Review of a minibinder against a thioesterase domain-containing protein

The target is a thioesterase domain-containing protein, possibly a single domain of it.

Target sequence: MSEPLSEPGPLNQVAQDLGISRTSWGGGKASYALTVTKSHCNKGGVAFGGIHTVLLDMALGGSLVSTLTKSQWCATTSLTTSFISPAYVDETITAYGEVVKRGRNVAHLKGEIRTESGRVVATATGTWAIWEHKPASMG

Starting minibinder: SSELEAKFRELASQMTAEERQDMRDELMAEVVSGKLSPEEKEDALKYMIAILEEAKENGDQDEEDIQILLNLVQSMLNGGSPNFNFGDGQ

Modelled complex:
């Protein structure tokens, strides 16, 4: 059995540019947060829905990666987001991702975004494919 | 060609479930390595499809999961580039 990952890799450039931080990671769970600024907002003055999708993709994917060994790798096969309530400037929103079922080759994941007050902003489900023998060219 | 695809399916039928699994992992690693010619990549993807179809017929694993994998590999054969995730919770 290959050695498990002991820590996450660095945040990607998209996350850094958006001001996203990792708030937890491990054990089939992960969370990522951002504080909404005007630069995240649509013309209606609330956070753009794509922001939520980025956060959820990171939280769901991160939850799965926290269960992988160093020789395993994965890819998103589906992500479905439902937008529940808006997020406003100065609110901090956190996406929580969780592995629901990890089969041998496909994982089923879920997540949600909440404000600090506990209000649900968005929910998601998704599936990821898992492979062995991570090629060296992918680092 | 349909002859090549039929041959891939026959080869897959001669494997155990474990051998089909191992071959899929090896083929995908080769496809994403960047070392295959376009023709070799196409053949590897077609071989993976044959292996997955045989896995589905033999009940190697959850049929819904096999179909998710089939959809992904078929998308790659049609020129799709999946969003791979390597060691970071994106």
């Amino acid at each position: 059995m290959s050695e498990p990952l002991s820590e996450p890799g660095p945040l990607n450039q998209v996350a850094q540019d958006l001001g996203i931080s990792r708030t937890s990671w491990g054990g089939g769970k992960a969370s990522y947060a951002l504080t909404v600024t005007k630069s995240h907002c649509n013309k209606g003055g609330v956070a753009f829905g794509g922001i939520h999708t980025v956060l959820l993709d990171m939280a769901l994917g991160g939850s799965l990666v926290s269960t992988l060994t160093k020789s395993q790798w994965c890819a998103t096969t589906s992500l479905t987001t439902s937008f529940i309530s808006p997020a406003y400037v100065d609110e901090t929103i956190t996406a929580y991702g969780e592995v629901v079922k990890r089969g041998r080759n496909v994982a089923h994941l879920k997540g949600e975004i909440r404000t600090e007050s506990g209000r649900v902003v968005a929910t998601a489900t998704g599936t990821w494919a898992i492979w062995e023998h991570k090629p060296a060219s992918m680092g | 060609s349909s002859e090549l695809e039929a041959k891939f399916r026959e080869l897959a039928s001669q494997m155990t479930a474990e051998e089909r699994q191992d071959m899929r992992d090896e083929l995908m690693a080769e496809v994403v390595s960047g070392k295959l010619s376009p023709e070799e990549k196409e053949d590897a993807l077609k071989y993976m499809i044959a292996i997955l179809e045989e896995a589905k017929e033999n009940g190697d694993q959850d049929e819904e999961d096999i179909q998710i994998l089939l959809n992904l590999v078929q998308s790659m054969l049609n020129g799709g580039s999946p969003n791979f995730n390597f060691g970071d919770g994106q």

All structures here are computed, and each effect on binding is judged from a prediction model's assessment of the interface rather than measured.

The first variant, F84K, is predicted to be harmless but brings no gain. In the binder's C-terminal tail, Phe84 rests against the target's Trp73 and Ala75, which lysine only grazes, and binder Leu72 also loses contact with target Trp131. The contacts do not explain why these losses cost so little. The starting design remains the parent.

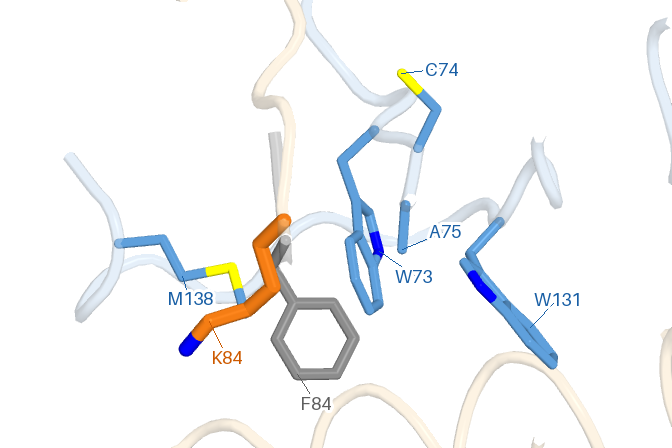
F84K beside target Trp73, Ala75 and Trp131, with the old side chain in gray, the new one in orange and target residues in blue. These views use one predicted model apiece and draw its polar contacts as dashes; the discussion ignores those that don't recur across predictions.

Q61M is predicted to be helpful, and this variant becomes the parent. Gln61, in the loop before the binder's fourth helix, hydrogen-bonds to target Asn105, whereas methionine packs against that residue. Binder Val32 meanwhile loses contact with target Pro135. Nonpolar packing may suit this spot better than a hydrogen bond that has to compete with water.

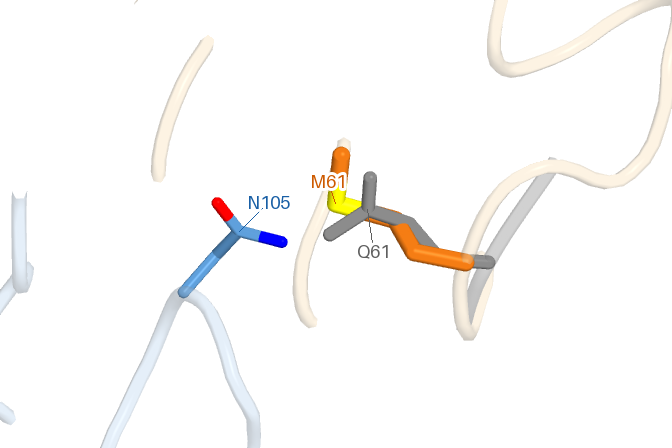
Q61M next to target Asn105.

The change Q21Y is predicted to be harmful. From the binder's second helix, Gln21 lies against target Arg104 and hydrogen-bonds to Asn105. Tyrosine touches both and hydrogen-bonds to the side chain and backbone of Arg104, but gives up the bond to Asn105. That bond may be worth more than the new ones, or the ring may be too bulky here.

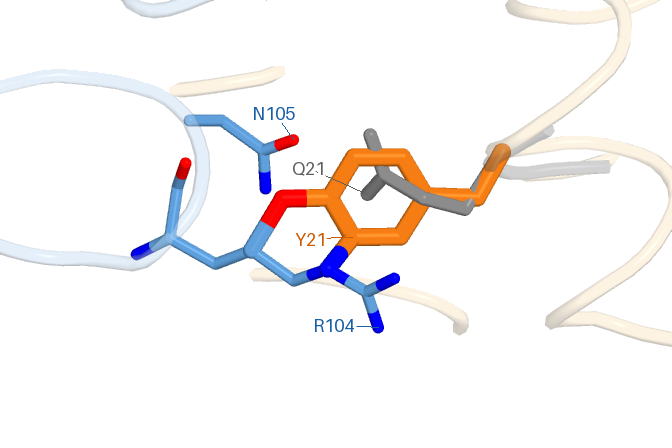
Q21Y with target Arg104 and Asn105.

Made together, D25S, K41R and S75A are predicted to do harm. Ser25, in the binder's second helix, keeps the aspartate's hydrogen bond to the backbone of target Glu132 and also touches His133. Binder positions 41 and 75, in the third and fourth helices, have no lasting contact with the target in either form. Elsewhere, binder Gln21 gains a hydrogen bond to target Arg104 and binder Leu69 reaches target Ala129, while binder Phe84 parts from target Trp131. The harm cannot be assigned to any one change, and none is kept.

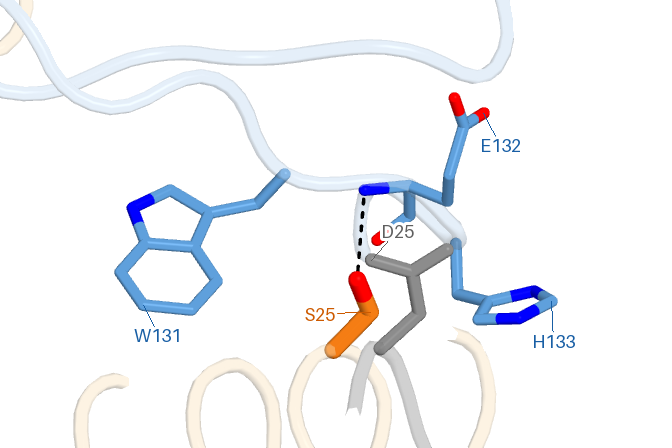
D25S near target Trp131, Glu132 and His133.

A variant combining N83D, N85W and D88E is predicted to be helpful, and all three changes pass into the parent. These positions lie in the binder's tail, where residues 83 and 85 form backbone hydrogen bonds with Thr76 and Cys74 of a target strand, both before and after. Asn85 packs only against Cys74, but tryptophan also reaches the target's Asp57, Met58, Gly61, Val65 and Trp128, and hydrogen-bonds to Thr76. Binder Asp83 adds its own hydrogen bond to Thr76, although it sits near the like charge of target Asp57. Binder Glu88 touches target Gly9 as the aspartate does. The large indole anchoring the tail between a target helix and strand is a plausible source of the gain, but no variant isolates it.

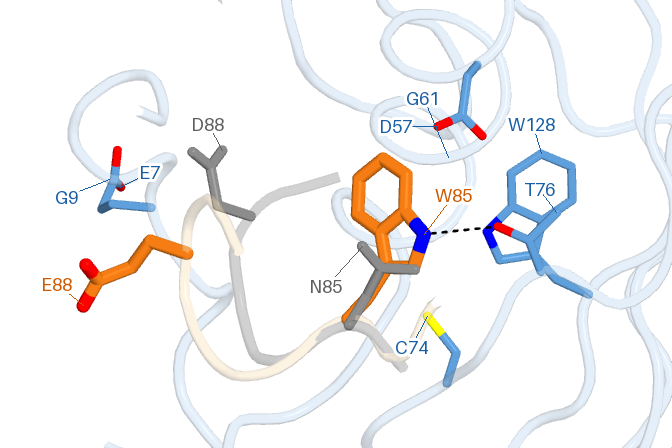
N85W and D88E among target Gly9, Asp57, Gly61, Cys74, Thr76 and Trp128.

G87P is predicted to make no real difference and is not kept. Gly87 in the binder's tail only brushes target Val65 and Lys134, while proline settles against target Leu5, Lys70 and Gln72. The extra contact and stiffer backbone bring no evident benefit.

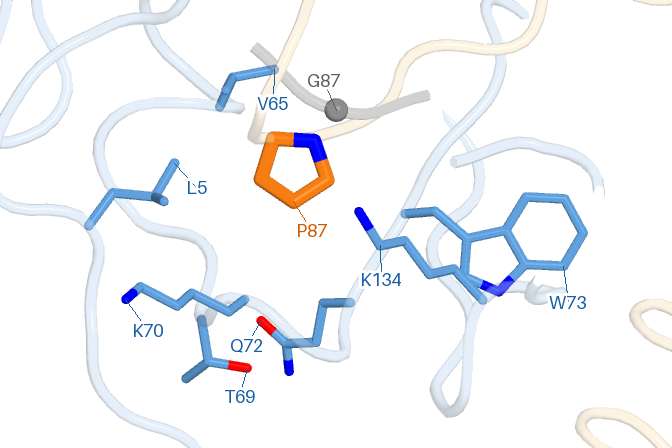
G87P with target Leu5, Val65, Lys70, Gln72 and Lys134.

On the current parent, Q21Y is again predicted to be harmful. The tyrosine now only leans on target Arg104, with nothing of its own to replace the hydrogen bond to Asn105. Binder Arg24 picks up a bond to Asn105 and, along with binder Asp25, touches target Trp131. However, the binder's Asp65, Leu72 and Phe84 lose their respective contacts with the target's His108, Thr77 and Trp131, which suggests that the ring unsettles the wider interface.

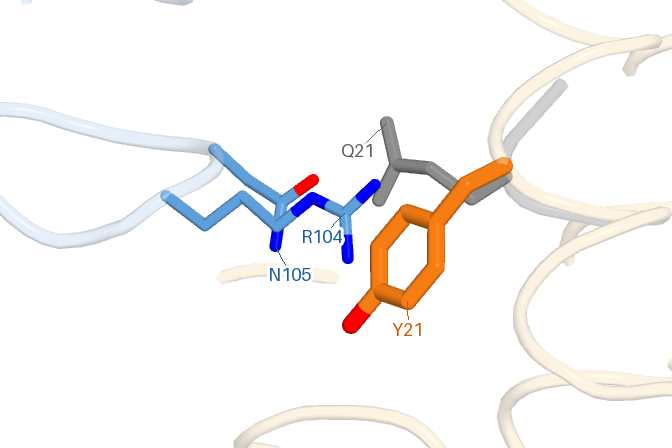
Q21Y alongside target Arg104 and Asn105.

The prediction for A29G is that it is harmless, with no advantage over the parent. Ala29, in the binder's second helix, packs against target Pro135, and glycine leaves only a faint contact with Pro135 and Trp73. The methyl group seems to contribute little, though alanine stays.

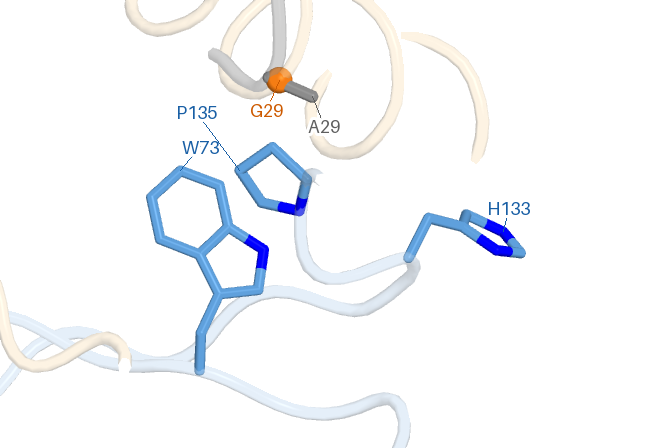
A29G near target Trp73, His133 and Pro135.

M28F is predicted to be very harmful. Met28 extends from the binder's second helix onto target Trp73 and Trp131. Phenylalanine still touches both, but the salt bridge from binder Glu18 to target Arg104 disappears, as does the contact of binder Phe84 with Trp131. A flexible methionine can probably mould itself to the two tryptophans in a way that a rigid ring cannot.

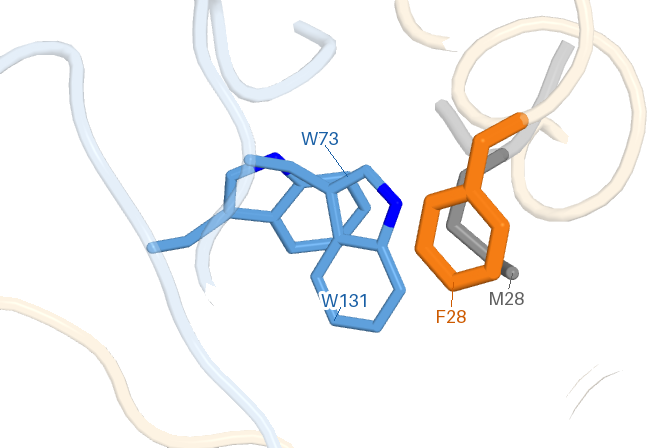
M28F against target Trp73 and Trp131.

The reversion M61Q is predicted to be harmful, so methionine stays. Glutamine in this binder loop recovers its hydrogen bond to target Asn105 in place of the packing, and binder Arg24 also bonds to Asn105. The result agrees with the earlier comparison: methionine is favored with either version of the tail, despite making fewer hydrogen bonds.

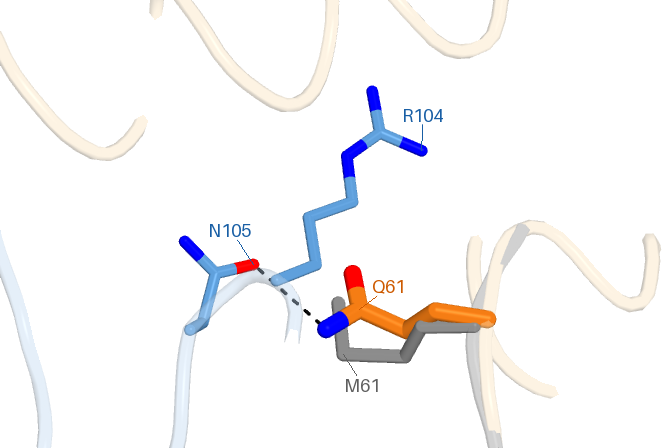
M61Q beside target Arg104 and Asn105.

The combination of E18I, I68M and Q90N is predicted to do substantial harm. Isoleucine at position 18, in the binder's second helix, removes the salt bridge to target Arg104, which pairs with binder Asp25 instead. In the fourth helix, Ile68 sits on the target strand residues Thr77, Val106 and Thr127, whereas methionine only skims the two threonines. The binder's terminal residue 90 has marginal contact with target Asn12 either way. The lost charge pair and looser packing are both reasonable suspects, and this variant cannot separate them.

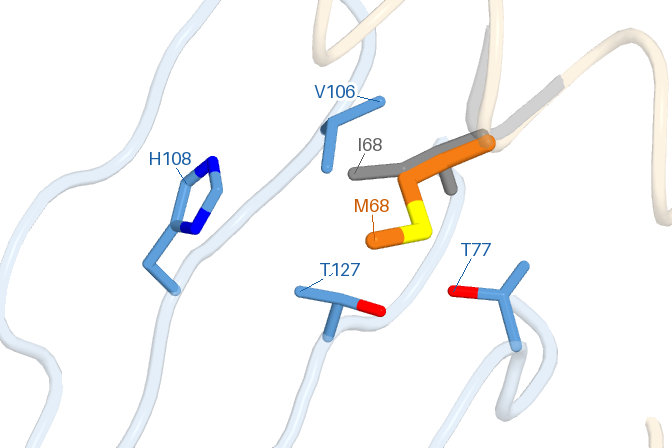
I68M with target Thr77, Val106, His108 and Thr127.

E88Q is predicted to be neutral, and the parent keeps glutamate. Either side chain at this position in the binder's tail lies against target Gly9, so the negative charge appears unimportant.

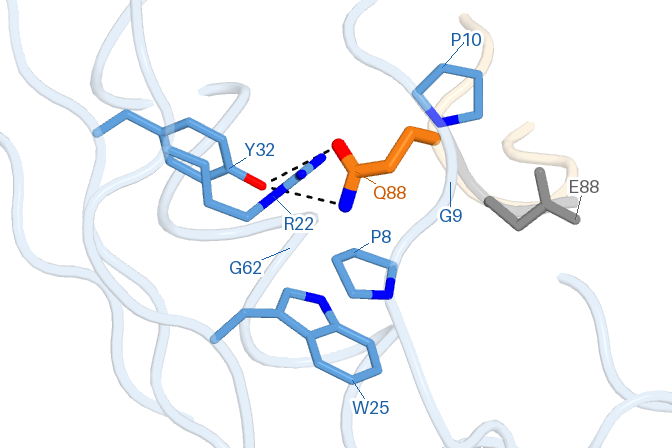
E88Q near target Pro8, Gly9, Pro10 and Tyr32.

For M28W, the predicted effect is very harmful. The new tryptophan touches target Trp131 but loses the methionine's contact with Trp73. Binder Asp25 also loses its hydrogen bond to the backbone of target Glu132, and binder Leu72 leaves target Thr77. A new salt bridge from binder Asp22 to target Arg104 does not compensate. Both aromatic replacements fare badly, which suggests that this site depends on shape and flexibility more than on hydrophobic bulk.

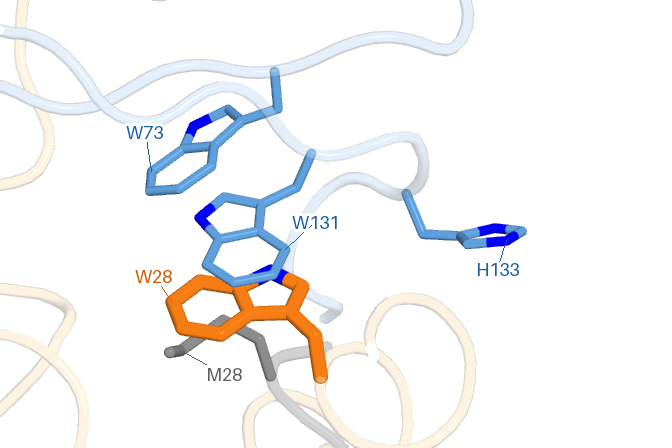
M28W with target Trp73, Trp131 and His133.

V32I, E64T and F86L are jointly predicted to be harmful. In the binder's second helix, Ile32 touches the same target residues as valine: Trp73, Pro135 and Met138. Thr64, in the fourth helix, drops a marginal contact with target His108. In the tail, Leu86 keeps target Met138 but loses the phenylalanine's contact with Trp73. The salt bridge between binder Asp62 and target Lys101 also goes. Reduced cover of Trp73 may contribute, although none of these changes is tested alone.

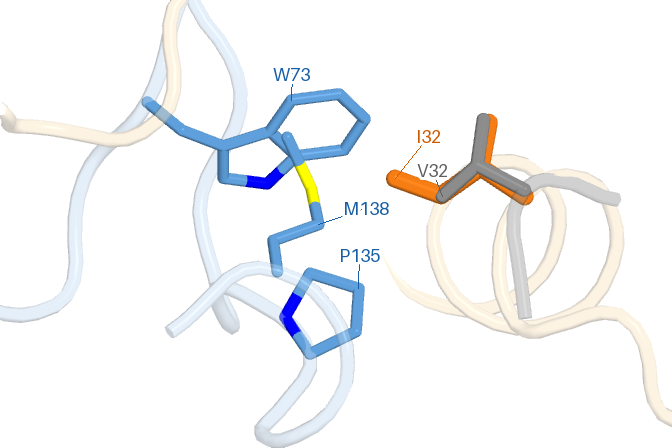
V32I beside target Trp73, Pro135 and Met138.

A variant carrying Q21Y, R24L and G87M is predicted to be harmful and leaves the parent as it is. Binder Tyr21 once more lacks the hydrogen bond to target Asn105. Leu24 in the same helix and Met87 in the tail make only glancing contact with the target. Binder Asp22 gains a salt bridge to target Arg104, and binder Met48 and Leu69 reach target Trp131, but the binder's Met61, Phe84 and Trp85 lose contact with the target's Asn105, Trp131 and Val65, respectively. Q21Y is unfavorable by itself and could account for the result, so the effects of the other two changes remain unknown.

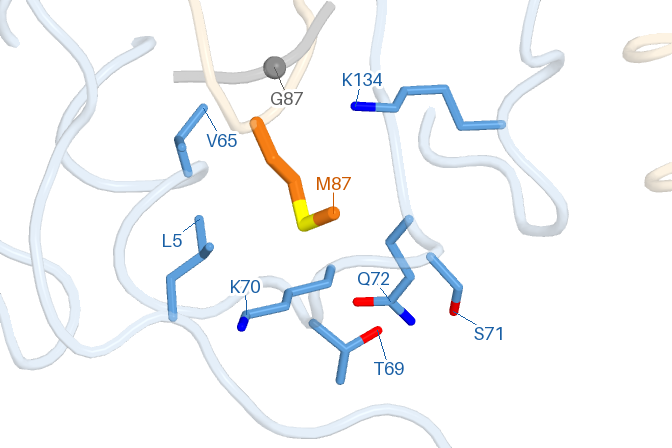
G87M among target Leu5, Val65, Lys70, Gln72 and Lys134.

S81T is predicted to be helpful and is carried forward. Neither serine nor threonine at this position in the binder's tail makes a persistent contact with the target, so the contacts do not explain the gain. The branched threonine might restrict the backbone just ahead of the segment that pairs with the target strand, but that is conjecture.

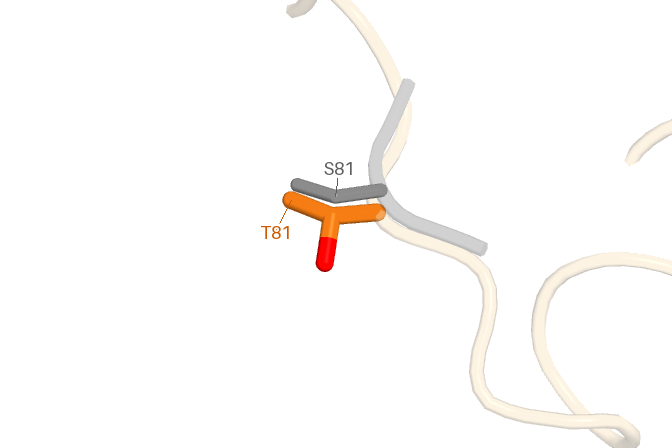
S81T, with no target residue close enough to be drawn.

The best design overall is the S81T variant, which also carries Q61M, N83D, N85W and D88E. It is predicted to bind far better than the starting design, and its interface is modelled with confidence.

Final sequence: SSELEAKFRELASQMTAEERQDMRDELMAEVVSGKLSPEEKEDALKYMIAILEEAKENGDMDEEDIQILLNLVQSMLNGGTPDFWFGEGQ

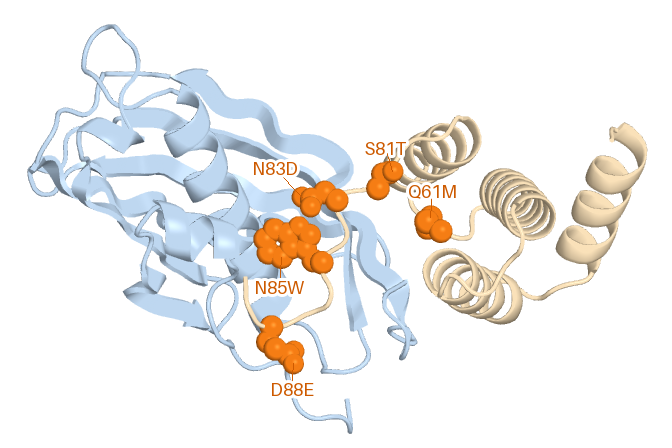
The final complex, with the target in pale blue, the binder in pale orange and the side chains that differ from the start as orange spheres.

The predictions favor a binder that surrounds the target's Trp73 and Trp131 with well-fitted nonpolar side chains. Binder Met28 touches both, supported by Val32, Leu72, Phe84 and Phe86, although position 84 tolerates lysine in the starting design. Around the target loop bearing Arg104 and Asn105, the favored binder has an acidic Glu18 for the salt bridge, the amide of Gln21 for a hydrogen bond and Met61 for packing. Binder Asp25 and Asp65 hydrogen-bond to the target's Glu132 backbone and His108, respectively, and the branched Ile68 covers the target's Thr77, Val106 and Thr127. Support for binder Glu18, Asp25, Val32, Ile68 and Phe86 comes only from contacts and combined changes, and Asp65 and Leu72 are never varied.

In the tail, the predictions favor backbone pairing with target Cys74 and Thr76, threonine at binder position 81, and the set of changes that places a large aromatic at position 85. The single changes tried at binder positions 29, 87 and 88 matter little. The clearest things to avoid are phenylalanine or tryptophan at position 28, tyrosine at 21, a return to glutamine at 61, and the combination of E18I, I68M and Q90N.